Researcher: The target is an HTH merR-type domain-containing protein from Bacillota, possibly just one domain of it.

Target sequence: MKGVTNIYSIKEAATITELSEHTIRYYTDMGLVPSLIRDKNNRRVFNQTSINWLTGIKNLRETGMSLEAIKHYISLCLLGDSTIKERADIIQSQKEKALVKLTEAQKRVAYLEKKSNTYQELINQKTASNDPLNPATWEEEAVLRNRT

Starting nanobody, numbered sequentially rather than by an antibody scheme: EVQLQASGGGLVQAGGSLRLSCAASGRTFSDYIFAWFRQAPGKEREFVTAIFPDGSFTSYTDSVKGRFTISRDNAKNTVYLEMNSLKPEDTAVYYCATRRFDGDNPFLGEKNFDYWGQGTQVTVSS

Predicted complex (target, then binder):
Amino acid sequence: MKGVTNIYSIKEAATITELSEHTIRYYTDMGLVPSLIRDKNNRRVFNQTSINWLTGIKNLRETGMSLEAIKHYISLCLLGDSTIKERADIIQSQKEKALVKLTEAQKRVAYLEKKSNTYQELINQKTASNDPLNPATWEEEAVLRNRT
Amino acid sequence: EVQLQASGGGLVQAGGSLRLSCAASGRTFSDYIFAWFRQAPGKEREFVTAIFPDGSFTSYTDSVKGRFTISRDNAKNTVYLEMNSLKPEDTAVYYCATRRFDGDNPFLGEKNFDYWGQGTQVTVSS
Repeated sequence: MKGVTNIYSIKEAATITELSEHTIRYYTDMGLVPSLIRDKNNRRVFNQTSINWLTGIKNLRETGMSLEAIKHYISLCLLGDSTIKERADIIQSQKEKALVKLTEAQKRVAYLEKKSNTYQELINQKTASNDPLNPATWEEEAVLRNRT
Repeated sequence: EVQLQASGGGLVQAGGSLRLSCAASGRTFSDYIFAWFRQAPGKEREFVTAIFPDGSFTSYTDSVKGRFTISRDNAKNTVYLEMNSLKPEDTAVYYCATRRFDGDNPFLGEKNFDYWGQGTQVTVSS
């Protein structure tokens, strides 16, 4: 019988979803959580379904999706199978955006790996001579070498 | 036992406004979702808008966002649809429907609705 399920406070929901209570209040006030229920004291109560909605919103936000776009996506979900193609198109678009960000992050890692390897070589040599990664030493050395 | 009576339809010029009502009887509806669907000639019935218990969540199909507003009056067991900036494409029979919401099933496809009104005709002339 599914009628007796776990009910969570906003504090418990925040722990489960790893969202702040402030963020959860904001999402529910924006009308993003269709299964939200309130108790007799008008406090938000969360069941597993509303936790799942919050987790989905969090994941979509992490891809850079706007809250307005997420609300639209949720509205399509509520209509059921008739909107599967439209929902798939939305997800494909976000996937393509996330892949661009992944490529840029890979470029940054490659840059730092190259720099890190050069520093490791300098450390292993234990030399006090010029440091090719320190722009401050390039001019100083040129100036010092030319004084004579 | 459960009866839904939709009313307020009529003929209106493009750009005009109408207010539909759906009066519900036969039980307490405080934990029910109400929705409006419409069916244009030769087309399948489509979702227009829904309102959840206590008005805490509303949903609109894209073609009516910003023009239509759903509301409810629990004391009168009545749901309203304010339709503004009407277009010839809005011409249809408008049906109200309802179902109980238990917190677990938020789906708004027409086969999730148990009780249906007879419909009211809206005609928007150009």

Modeller: All structures and binding effects here are computed, not measured.

Researcher: What does Phe107Met do? In the binder's CDR3, Phe107 rests against target Leu78.

Modeller: It is predicted to improve binding and becomes the template, the best design so far, on which the next variant builds. Methionine keeps the Leu78 contact, and its flexible chain may fit that helical residue better than a rigid ring.

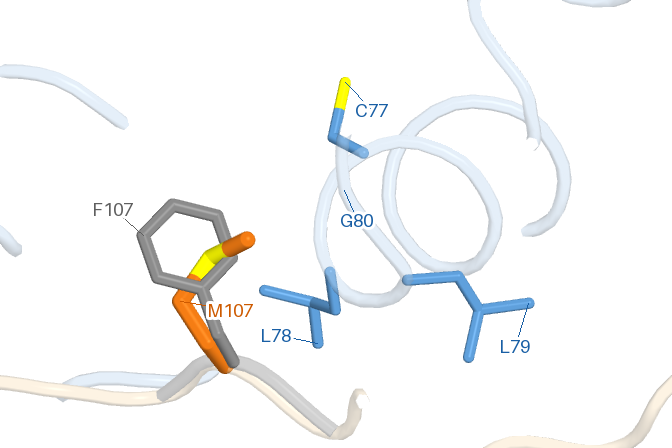
Phe107Met beside target Leu78 and Leu79, with old side chains gray, new ones orange and target residues blue. Throughout, dashed lines are the polar contacts of just the one model drawn; the text counts only contacts that most of the models share.

Researcher: And Phe52Ile + Leu108Tyr? Phe52 in CDR2 lies against target Pro34, while Leu108 in CDR3 packs against target Leu78 and shares a backbone hydrogen bond with it.

Modeller: This variant is far less likely to bind, by the model, so the template stays. No reliable pose emerges. Losing the ring at Pro34 or crowding Leu78 could be responsible.

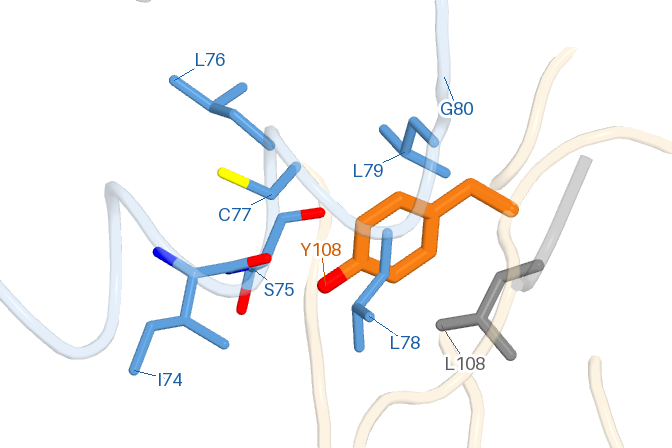
Leu108Tyr, overlaid on the template's pose, near target Leu78 and Leu79.

Researcher: What about Ser56Glu + Gly109Trp? Ser56 in CDR2 grazes target Gly31 and Leu36, and Gly109 in CDR3 grazes target Leu78 and Leu79.

Modeller: The pair underperforms badly in silico and is dropped. The binder cannot be placed with confidence. Perhaps there is no room for a charged group or a large ring at one of these margins.

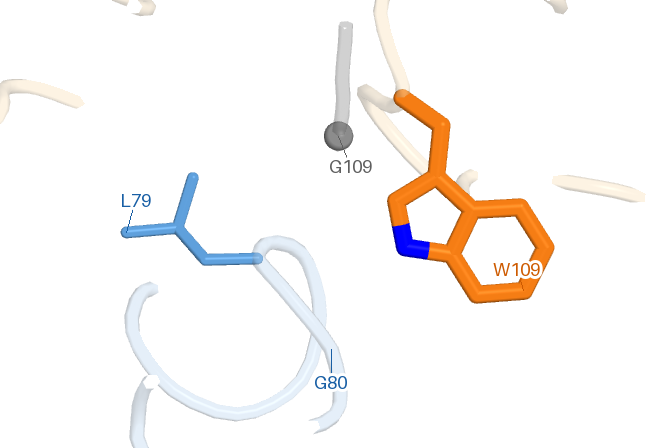
Gly109Trp near target Leu79 and Gly80.

Researcher: Take Pro106Tyr. This CDR3 proline contacts target Pro34 and Leu78.

Modeller: It is predicted to destabilize the complex and is not kept. Tyrosine holds Pro34 and reaches target Ser35 and Thr49, but leaves Leu78. Binder Phe52 also loses Pro34, and binder Ser59 loses its hydrogen bond to target Ser75. In this setting, the ring seems to unsettle CDR2.

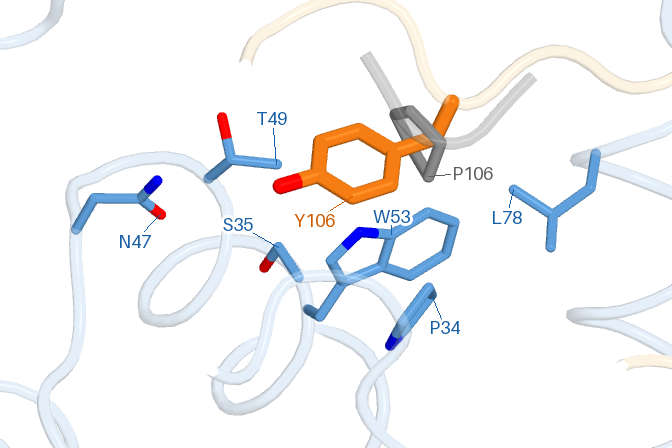
Pro106Tyr among target Pro34, Ser35, Thr49, Trp53 and Leu78.

Researcher: How does Phe57Thr fare? In CDR2, Phe57 covers target Gly31 through Pro34, plus Ile74 and Leu78.

Modeller: It comes out behind in the prediction, so the template keeps phenylalanine. Threonine only brushes Gly31, Val33 and Pro34, and the bond from binder Ser59 to target Ser75 disappears. Uncovering this largely nonpolar patch without compensation probably explains the cost.

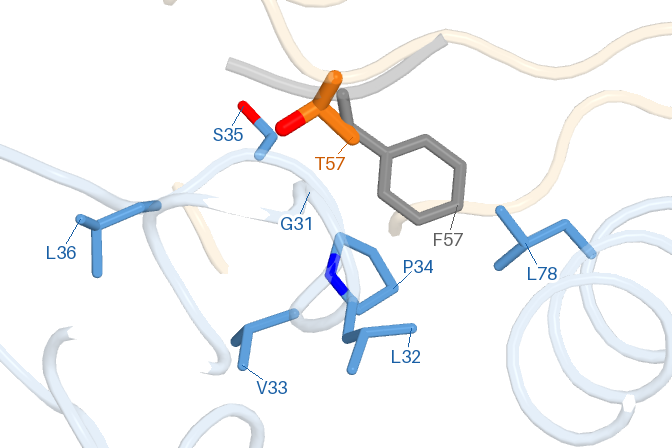
Phe57Thr beside target Gly31 through Pro34 and Leu78.

Researcher: Consider Phe52Trp + Gly103Ser + Pro106Tyr + Gly109Ser. Phe52 touches target Pro34, the backbone of CDR3's Gly103 hydrogen-bonds to target Asn47, Pro106 meets Pro34 and Leu78, and Gly109 skims Leu78 and Leu79.

Modeller: Together they are predicted to stabilize the complex, and all four enter the template. Trp52 packs against Pro34 and Leu78 and hydrogen-bonds to the Pro34 backbone, which phenylalanine's side chain cannot do. Tyr106 now spans target Pro34, Ser35, Thr49, Trp53 and Leu78, with a hydrogen bond to Trp53. Ser103 bonds to Asn47 while binder Asp104 stops doing so, and Ser109 remains peripheral. Since tyrosine alone was unfavorable, its value appears to depend on its companions, though no single mutation can take the credit.

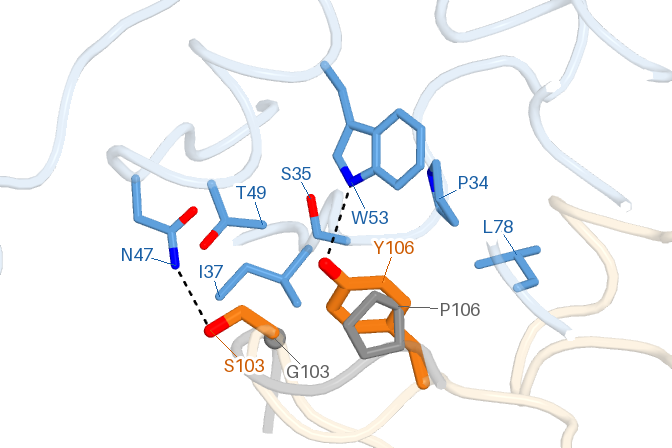
Pro106Tyr and Gly103Ser near target Pro34, Asn47, Thr49 and Trp53.

Researcher: What happens with Asp104Val + Leu108Phe? Asp104 in CDR3 is only lightly in contact with target Asn47 and Thr49, and Leu108 has its packing and backbone bond to target Leu78.

Modeller: They are predicted to impair binding severely, and neither is kept. There is no dependable pose to inspect. Aspartate might help shape the loop, or phenylalanine might fit poorly, but this variant cannot separate the two.

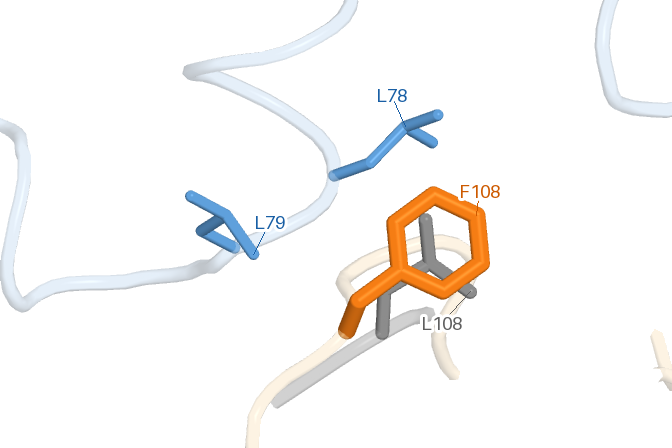
Leu108Phe, overlaid on the template's pose, beside target Leu78 and Leu79.

Researcher: And Trp52Val + Met107Tyr? Trp52 bonds to target Pro34 and bridges it to Leu78, which Met107 also touches.

Modeller: This variant comes out far behind in the prediction, leaving the template unchanged. Its placement is uncertain. Valine lacks tryptophan's broad face and hydrogen-bond donor, and tyrosine restores a rigid ring where methionine was preferred to phenylalanine. Either could matter.

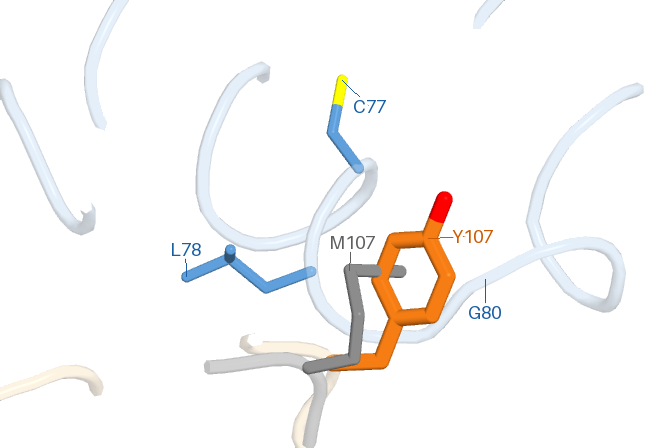
Met107Tyr, overlaid on the template's pose, near target Cys77, Leu78 and Gly80.

Researcher: What of Trp52Ser + Asp104Ser? That replaces the ring on target Pro34 and Leu78, and the aspartate at the edge of target Asn47 and Thr49.

Modeller: Binding is much less likely, by the model, and both are discarded. Again no convincing pose forms. Every variant without an aromatic residue at binder position 52 has ended this way, which suggests the ring matters, although each carried a second mutation.

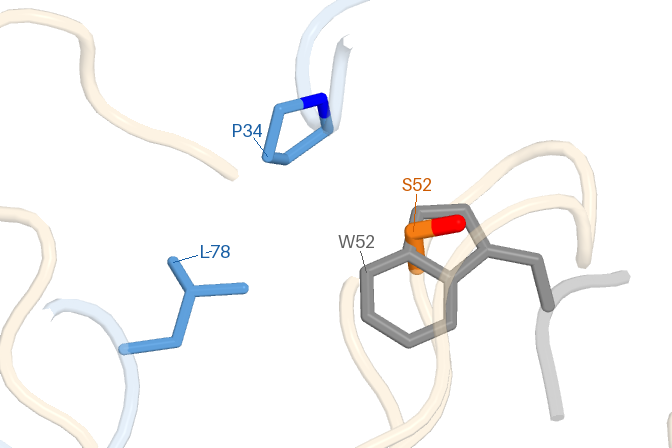
Trp52Ser beside target Pro34 and Leu78.

Researcher: Suppose two positions revert, with Ser103Gly + Tyr106Pro. Ser103 bonds to target Asn47, and Tyr106 stretches from target Pro34 to Trp53 and Leu78.

Modeller: The reversion underperforms in silico, so serine and tyrosine stay. Glycine bonds to Asn47 through its backbone and binder Asp104 regains its bond there, but proline reaches only Pro34 and Leu78. The Ser103 and Tyr106 pair therefore contributes in this template, plausibly through tyrosine's wider coverage and its bond to Trp53.

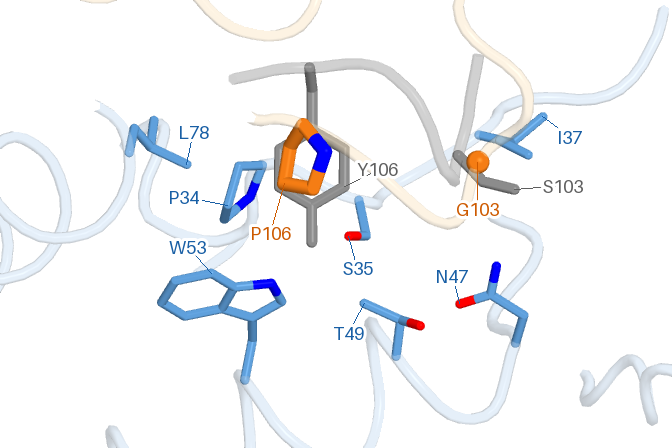
Tyr106Pro and Ser103Gly near target Pro34, Asn47, Trp53 and Leu78.

Researcher: How about Phe57Ile + Ser59Leu in CDR2? Phe57 lies over target Gly31 through Pro34 and Leu78, while Ser59 hardly meets target Ser75.

Modeller: This pair outperforms the template in silico and replaces it. Ile57 retains only Gly31, but Leu59 packs against Lys71 and Ser75 on the target helix. Lysine's long hydrocarbon stem can suit a leucine, so the new packing may offset the lost ring. Neither mutation appears alone, so that remains an inference.

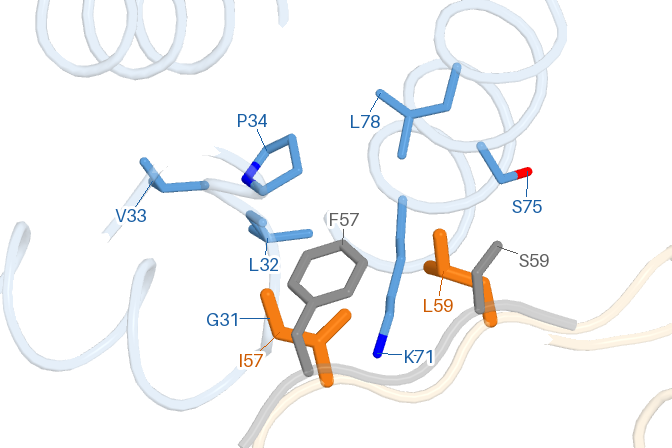
Phe57Ile and Ser59Leu near target Gly31, Pro34, Lys71 and Ser75.

Researcher: Take Ile57Leu + Leu59Val + Asn105Ser + Leu108Ser. Ile57 touches target Gly31, Leu59 meets Lys71 and Ser75, Asn105 in CDR3 has no lasting contact, and Leu108 holds Leu78.

Modeller: The set is predicted to destabilize the complex greatly and is not adopted. No trustworthy pose results. Shortening binder residues 59 and 108 could weaken packing at two places along the helix, but four simultaneous mutations obscure the cause.

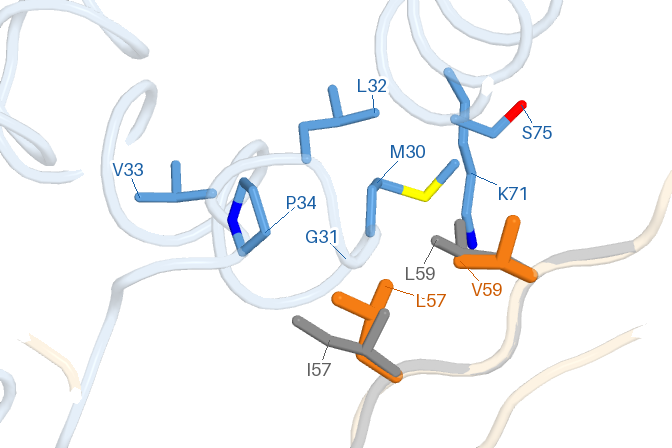
Leu59Val and Ile57Leu, overlaid on the template's pose, near target Gly31, Lys71 and Ser75.

Researcher: What does Asp102Tyr + Tyr106Leu give? Asp102 in CDR3 makes no consistent contact, whereas Tyr106 touches target Pro34, Ser35, Thr49, Trp53 and Leu78.

Modeller: It comes out behind in the prediction, and the template stands. Tyr102 finds no steady partner, and Leu106 keeps just Pro34 and Ser35. Binder Met107 also loses target Leu78, and binder Leu59 loses target Lys71. Leucine probably lacks the reach needed here, and it has no hydroxyl to bond with Trp53.

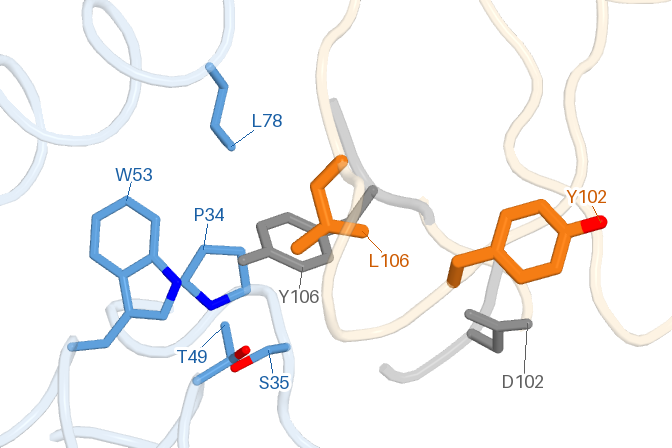
Tyr106Leu and Asp102Tyr, with target Pro34, Ser35, Thr49, Trp53 and Leu78.

Researcher: And Tyr106Leu + Leu108Phe? Both original residues pack against target Leu78, with Tyr106 bonded to target Trp53 and Leu108 to the Leu78 backbone.

Modeller: This combination is predicted to impair binding and is set aside. Leu106 again covers only Pro34 and Ser35, a likely source of the loss. Phe108 preserves both the packing and the backbone bond, so a ring can fit there. That casts some suspicion on Asp104Val in the earlier pairing, though the templates differ.

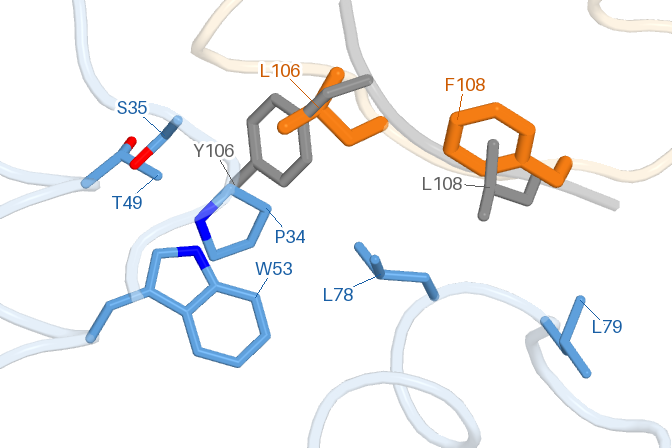
Tyr106Leu and Leu108Phe near target Pro34, Trp53, Leu78 and Leu79.

Researcher: What about Leu108Asp, at that same packing and backbone contact with target Leu78?

Modeller: It underperforms by a wide margin in silico, so leucine stays. The pose shifts, with Asp108 moving its packing and backbone bond to target Leu79 and bonding to target Ser82. Binder Asp62 and Ser103 lose their bonds to target His72 and Asn47, respectively. A charge is probably a poor replacement against nonpolar Leu78.

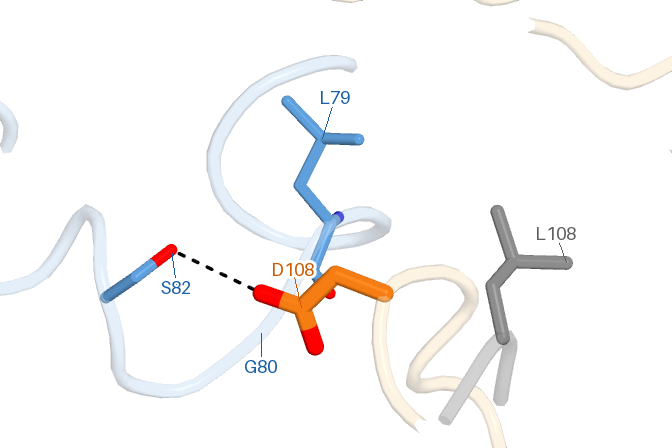
Leu108Asp near target Leu79, Gly80 and Ser82, with the old binder overlaid on the new pose.

Researcher: Which design is best overall?

Modeller: The one carrying Phe52Trp + Phe57Ile + Ser59Leu + Gly103Ser + Pro106Tyr + Phe107Met + Gly109Ser. It comes out far ahead of the start in the prediction, with moderate confidence in its interface.

Final sequence: EVQLQASGGGLVQAGGSLRLSCAASGRTFSDYIFAWFRQAPGKEREFVTAIWPDGSITLYTDSVKGRFTISRDNAKNTVYLEMNSLKPEDTAVYYCATRRFDSDNYMLSEKNFDYWGQGTQVTVSS

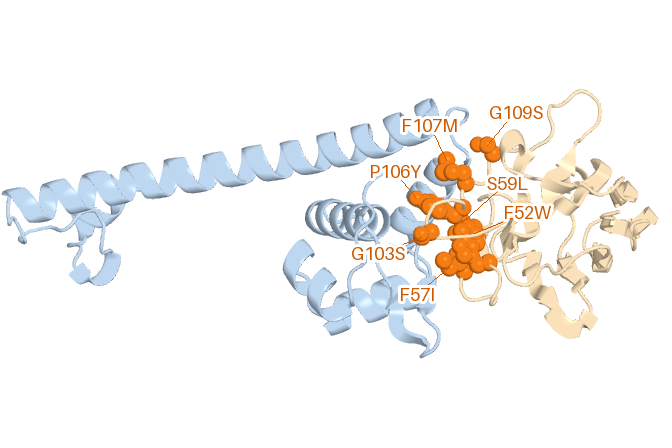
The final complex, with the target pale blue, the binder pale orange and side chains differing from the start as orange spheres.

Researcher: What does this target want from a binder?

Modeller: The predictions favor nonpolar coverage of target Pro34 and Leu78. Binder Trp52 and Tyr106 each bridge them and add a hydrogen bond, to the Pro34 backbone and target Trp53 respectively, with tyrosine favored only alongside its accompanying mutations. Flexible Met107 and hydrophobic Leu108 also cover Leu78, the latter adding a backbone bond. Binder Ile57 and Leu59 work as a nonpolar pair against target Gly31, Lys71 and Ser75. Around this core, binder Ser103 bonds to target Asn47, while framework Asp62 bonds to target His72 and framework Phe47 rests on target Leu79.

The predictions argue against a negative charge at binder position 108 and against threonine alone at 57. With less certainty, because the mutations came in groups, they also disfavor losing the ring at 52, shrinking Tyr106, replacing Asp104, or putting glutamate at 56 together with tryptophan at 109.